# Binder design against a Cyanophyceae thiol-disulfide isomerase

The target, a thiol-disulfide isomerase from Cyanophyceae: MKENSIENSTEVFEKVLLEKKEVHYTLRLYIAGTGLQSIVALKNLQKICDEYLPGKHELEVIDIYEQPERLQTENIVAIPTLLKVFPKPYQRIIGNFSDKQKVLTALGLI

The starting nanobody, numbered sequentially along its chain: EVQLVESGGGLVQPGGSLRLSCAASGFTFAFYDLIGWVRRAPGKGEELVARLNLFDGSTSYADSVKGRFTISADISKNTAYLQMNSLRVEDTAVYYCARGNTWNSSGGSAFAYWGQGTLVTVSS

All structures and outcomes here are computed predictions, with no experimental confirmation.

Candidate 1. The binder's edits are phenylalanine 55 to isoleucine in CDR2, with glycine 107 to asparagine and serine 109 to methionine in CDR3. Phe55 rests against target Leu42 and Lys43, Gly107 has no lasting contact, and Ser109 grazes target Leu17. The prediction for these edits: a worse binder. The model cannot place it reliably, so its contacts are unknown. Losing a broad ring from the target's helix may contribute.

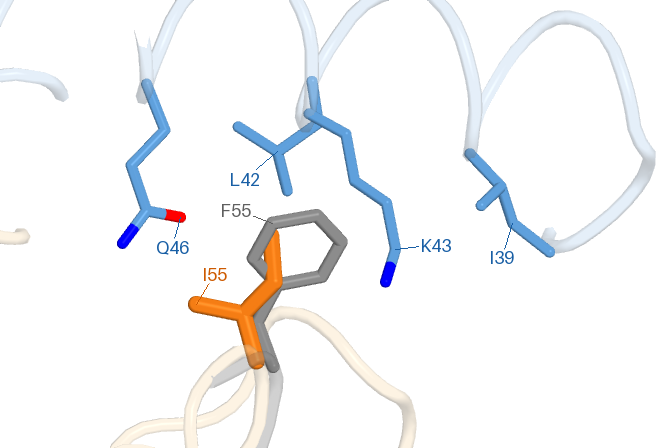
Phenylalanine 55 to isoleucine, with the old side chain gray, the new one orange, and target Ile39, Leu42, Lys43 and Gln46 blue. Dashes in these pictures mark polar contacts in a single prediction; the description keeps to bonds found in a majority of the models.

Candidate 2. The starting design takes phenylalanine 55 to serine, serine 109 to phenylalanine and, also in CDR3, tyrosine 113 to phenylalanine. Of these, only Phe55 holds steady contacts, with target Leu42 and Lys43. Assuming the binder acquires all three, the complex is expected to be less stable. No dependable pose emerges. Small, polar serine is plausibly a poor partner for the target's leucine.

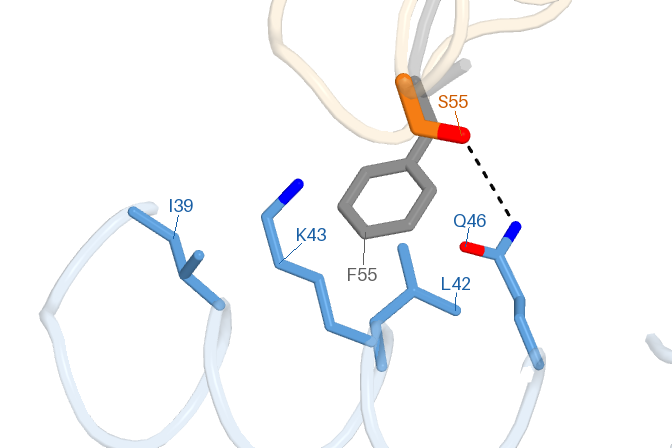
Phenylalanine 55 to serine, beside target Ile39, Leu42, Lys43 and Gln46.

Candidate 3. Phenylalanine 55 to isoleucine joins two CDR3 edits, asparagine 101 to methionine and asparagine 104 to glutamine. Phe55 lies on the helix, Asn101 hydrogen-bonds to the backbone of target Val61 through both backbone and side chain, and Asn104 only brushes the target. Under these edits, predicted binding is far worse. The pose is uncertain, and no single edit can be blamed.

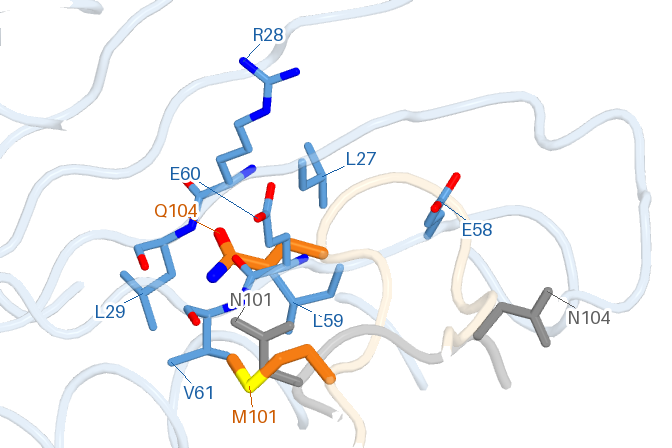
Asparagine 101 to methionine and asparagine 104 to glutamine, overlaid on the earlier pose near target Glu58, Leu59, Glu60 and Val61.

Candidate 4. The edit is glycine 108 to proline, at a CDR3 position with no lasting target contact. When it is introduced, the modelled complex is far tighter, and this becomes the working design. Pro108 has no steady contact either, but the pose shifts. Binder Asp56 gains a hydrogen bond to target Gln46, binder Asn104 bonds to and leans on target His57, and binder Phe31 leaves target Ser38. Proline restricts the backbone, so it may hold CDR3 in a shape that suits the target.

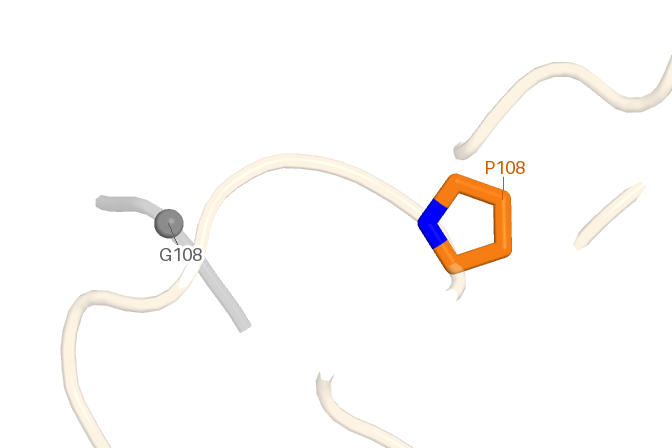
Glycine 108 to proline, with the old binder overlaid on the new pose and no target residue near enough to draw.

Candidate 5. The edit is tyrosine 32 to phenylalanine in CDR1. Tyr32 sits against target Ile31, Val61 and Asp63 and hydrogen-bonds to that aspartate. The prediction for this edit: a far worse binder. Its placement is unresolved, but only a hydroxyl has been removed, which suggests that the bond to Asp63 matters greatly.

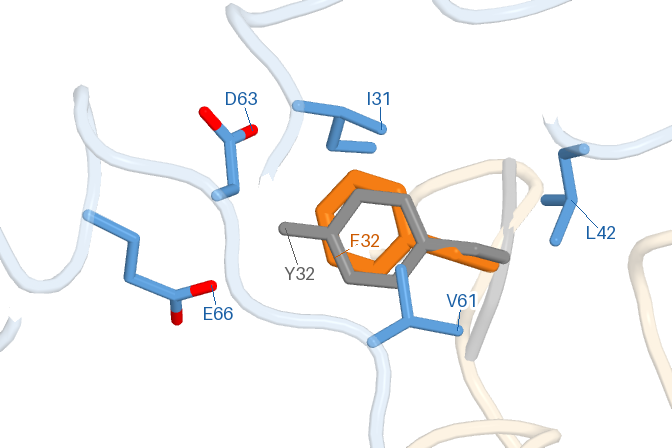
Tyrosine 32 to phenylalanine, overlaid on the earlier pose near target Ile31, Val61 and Asp63.

Candidate 6. Tyrosine 32 to phenylalanine is paired with asparagine 104 to threonine. The old residues hydrogen-bond to target Asp63 and His57, respectively. If the binder acquires both edits, the complex is expected to be far less stable. There is no trustworthy pose to inspect. The missing hydroxyl could account for the loss alone, so threonine's effect stays unknown.

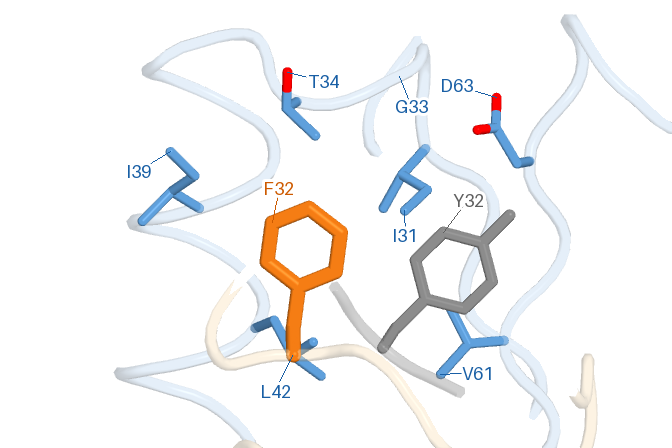
Tyrosine 32 to phenylalanine, among target Ile31, Thr34, Val61 and Asp63.

Candidate 7. The edits are leucine 34 to valine in CDR1, leucine 52 to isoleucine in CDR2 and tryptophan 103 to phenylalanine in CDR3. Neither leucine steadily touches the target, while Trp103 meets target Leu42, Gln46 and Leu59. Under these edits, predicted binding is better, and all three enter the working design. Phe103 keeps the backbone hydrogen bond with target Leu59 and trades Gln46 for Val61, while binder Phe31 regains target Ser38. The smaller ring may fit this hydrophobic patch better, though the other edits could share the credit.

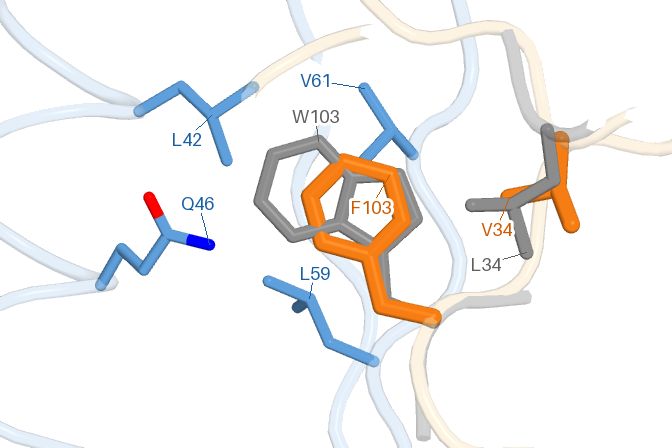
Tryptophan 103 to phenylalanine and leucine 34 to valine, with target Leu42, Gln46, Leu59 and Val61.

Candidate 8. This candidate combines phenylalanine 31 to histidine in CDR1 with threonine 102 to isoleucine and phenylalanine 103 to tyrosine. Phe31 covers target Thr34, Ser38, Ile39 and Leu42, Thr102 meets target Glu60, and Phe103 occupies the hydrophobic patch. When the edits are introduced, the modelled complex is far weaker. His31 keeps only target Thr34, Ile102 moves to target Leu42, and Tyr103 touches target Gln46 and Leu59 without the backbone bond. Two more polar rings probably suit these greasy surfaces poorly, although Ile102 may also contribute.

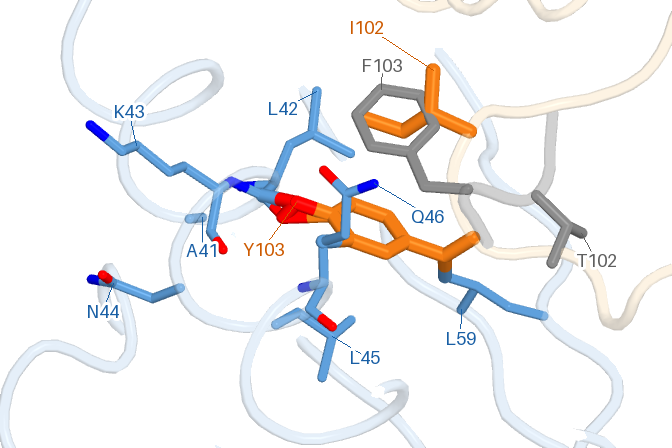
Phenylalanine 103 to tyrosine and threonine 102 to isoleucine, with the old binder overlaid on the new pose near target Leu42, Gln46 and Leu59.

Candidate 9. The edits are threonine 102 to proline and phenylalanine 103 to tryptophan. Thr102 touches target Glu60, and Phe103 touches target Leu42, Leu59 and Val61. The prediction for this pair: a far worse binder. The model settles on no clear pose. Earlier designs accommodate Trp103, so suspicion falls mainly on proline, which could distort the stretch of backbone that pairs with the target's strand.

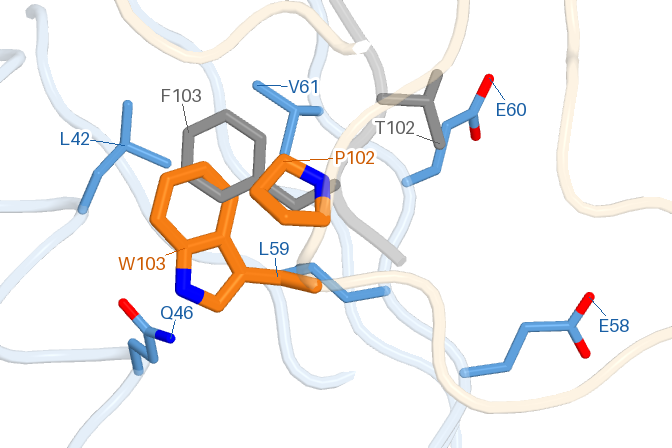
Phenylalanine 103 to tryptophan and threonine 102 to proline, beside target Leu42, Leu59, Glu60 and Val61.

Candidate 10. Tyrosine 32 to phenylalanine comes with aspartate 56 to glutamate in CDR2 and asparagine 104 to leucine. The old residues hydrogen-bond to target Asp63, Gln46 and His57, in that order. Assuming the binder takes all three, the complex is predicted to be far less stable. Its contacts cannot be read reliably. Phenylalanine and leucine side chains cannot make those bonds, and glutamate may overreach.

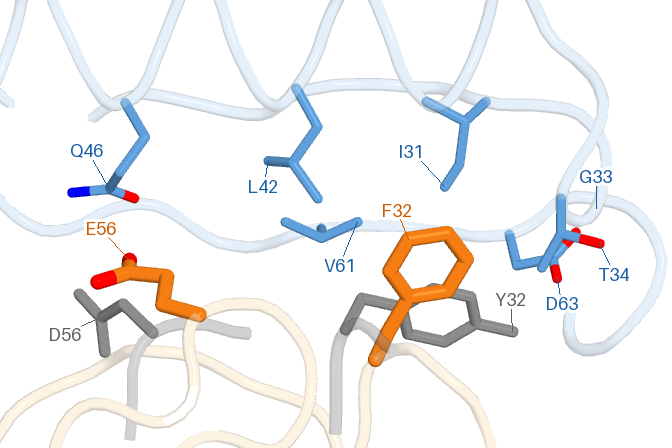
Tyrosine 32 to phenylalanine and aspartate 56 to glutamate, with target Ile31, Gln46, Val61 and Asp63.

Candidate 11. The edit is asparagine 53 to tyrosine in CDR2, where Asn53 just skims target Gln46. Under this edit, computed binding is far worse. Tyr53 finds no steady partner, and binder Asp56 loses its bond to Gln46. The bulky ring probably disturbs the loop that positions Asp56, showing how a residue with little direct contact can still matter.

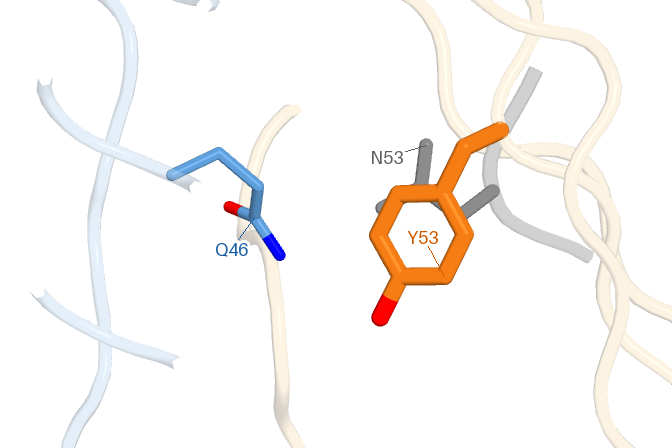
Asparagine 53 to tyrosine, near target Gln46.

Candidate 12. The edits are asparagine 53 to threonine, phenylalanine 55 to leucine and phenylalanine 103 to isoleucine. Asn53 skims target Gln46, Phe55 spans target Leu42, Lys43 and Gln46, and Phe103 fills the hydrophobic patch. With these introduced, the modelled complex is weaker. Thr53 has no steady contact and Leu55 loses Gln46. Ile103 keeps its backbone bond, but its side chain meets only target Leu42. The smaller aliphatic groups seem unable to match the reach of the rings.

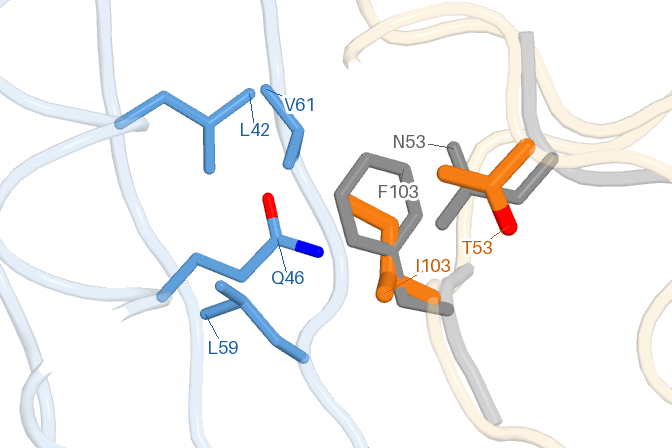
Phenylalanine 103 to isoleucine and asparagine 53 to threonine, with target Leu42, Gln46, Leu59 and Val61.

Candidate 13. This candidate carries tyrosine 32 to arginine, phenylalanine 55 to tyrosine and asparagine 104 to histidine. Tyr32 bonds to target Asp63, Phe55 lies along the helix, and Asn104 bonds to target His57. The prediction for the three: a far worse binder. Arg32 forms salt bridges with target Asp63 and Glu66 but abandons Ile31 and Val61. Tyr55 keeps only target Leu42, and His104 leans on His57 and bonds to target Gln46, which binder Asp56 releases. Binder Phe103 also stops packing against target Leu59. The new charge pairs apparently cannot repay these losses.

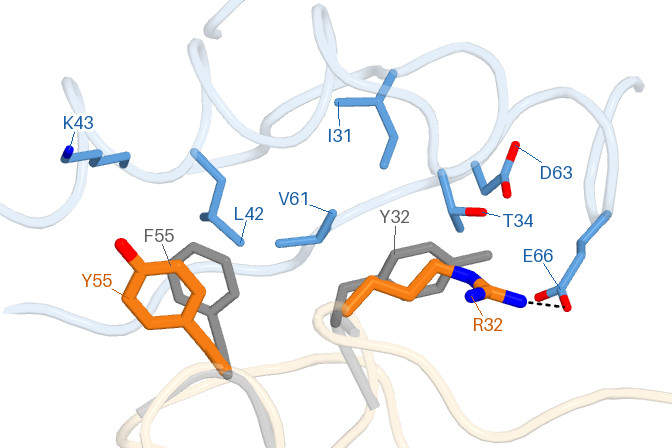
Tyrosine 32 to arginine and phenylalanine 55 to tyrosine, with target Leu42, Lys43, Asp63 and Glu66.

Candidate 14. The edits are serine 106 to asparagine and alanine 112 to aspartate, at CDR3 positions without lasting target contact. If the binder acquires both, the complex is expected to be less stable. Neither new residue engages the target steadily, so the contacts do not explain the result.

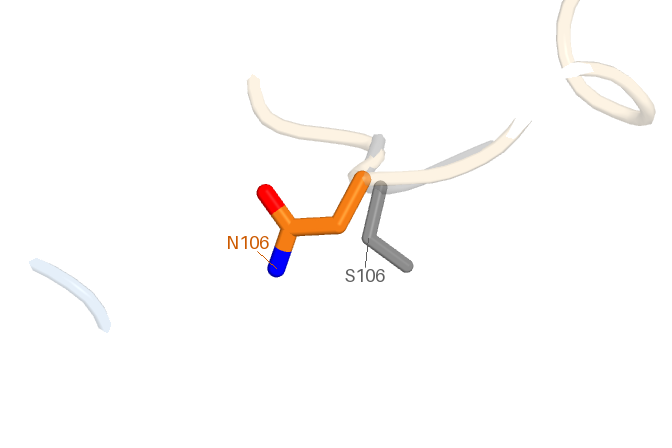
Serine 106 to asparagine, with no target residue near enough to draw.

Candidate 15. Tyrosine 32 to phenylalanine is tried alone on the current working design, where Tyr32 still meets target Ile31, Val61 and Asp63. Under this edit, predicted binding is far worse. This time the pose is readable: Phe32 touches all three residues but lacks the hydrogen bond to Asp63. That strengthens the inference that the hydroxyl anchors this site.

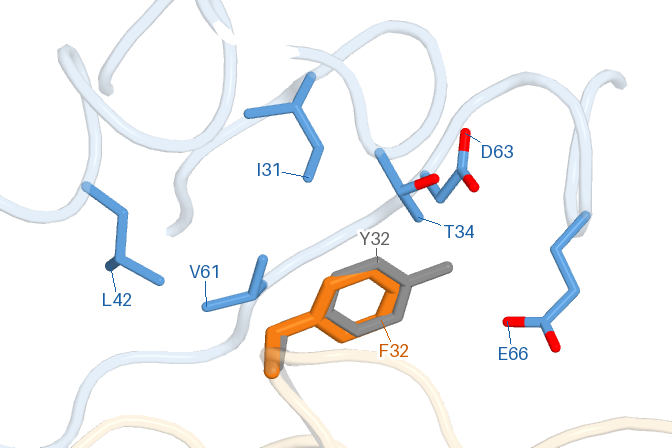
Tyrosine 32 to phenylalanine, beside target Ile31, Val61 and Asp63.

Candidate 16. The sole edit is serine 106 to asparagine, replacing a residue with no steady target partner. When it is introduced, the modelled complex is about as tight as before, and the working design stays. Asn106 likewise finds no partner. The loss in candidate 14 therefore probably comes from Asp112, alone or in combination.

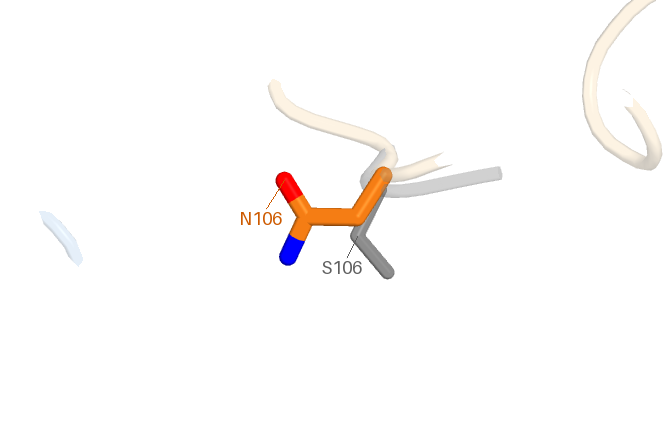
Serine 106 to asparagine, with the target too distant to appear.

Candidate 17. The edits are asparagine 101 to tryptophan and glycine 107 to serine. Asn101 bonds to the backbone of target Val61 through both backbone and side chain, while Gly107 has no lasting contact. The prediction for this pair: a better binder, which becomes the working design. Trp101 gives up the side-chain bond, keeps the backbone one and rests against target Gln67. Ser107 makes no steady contact. The added packing is a plausible cause, though neither edit is tested alone.

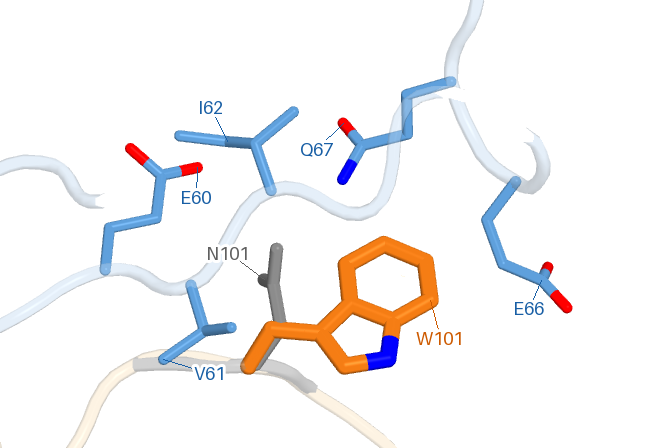
Asparagine 101 to tryptophan, with target Val61, Glu66 and Gln67.

Candidate 17 is the best design overall and is predicted to bind far better than the start, with a confidently modelled interface. It carries Val34, Ile52, Trp101, Phe103, Ser107 and Pro108.

Its sequence: EVQLVESGGGLVQPGGSLRLSCAASGFTFAFYDVIGWVRRAPGKGEELVARINLFDGSTSYADSVKGRFTISADISKNTAYLQMNSLRVEDTAVYYCARGWTFNSSSPSAFAYWGQGTLVTVSS

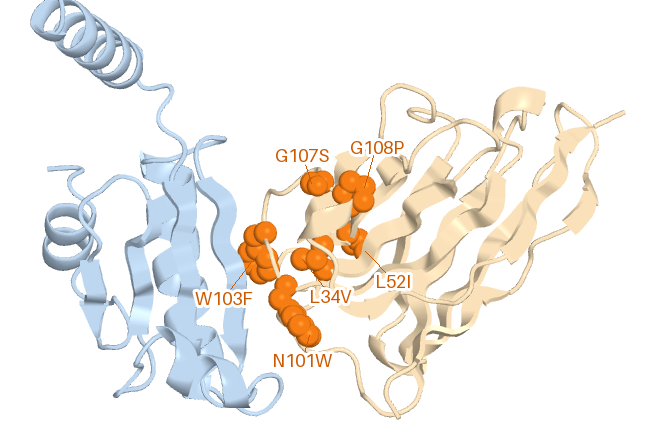
The whole final complex, with the target pale blue, the binder pale orange and side chains that differ from the start as orange spheres.

Against this target, the predictions favor aromatic packing held in place by specific hydrogen bonds. Phenylalanines at binder positions 31, 55 and 103 surround target Leu42, covering the helix and neighboring strand. Position 32 calls for tyrosine, whose hydroxyl reaches target Asp63. The backbones of binder residues 101 and 103 pair with target Val61 and Leu59, and position 101 has room for tryptophan. Binder Asp56, Arg99 and Asn104 add polar links to target Gln46, Glu66 and His57, respectively, although Arg99 is never varied. Proline at 108 is strongly favored, probably for shaping CDR3.

The predictions argue most directly against removing the Tyr32 hydroxyl or placing bulky tyrosine at 53. Less certainly, because the edits come in groups, they disfavor more polar rings at 31, 55 and 103, smaller side chains at 55 and 103, arginine at 32, proline at 102 and aspartate at 112.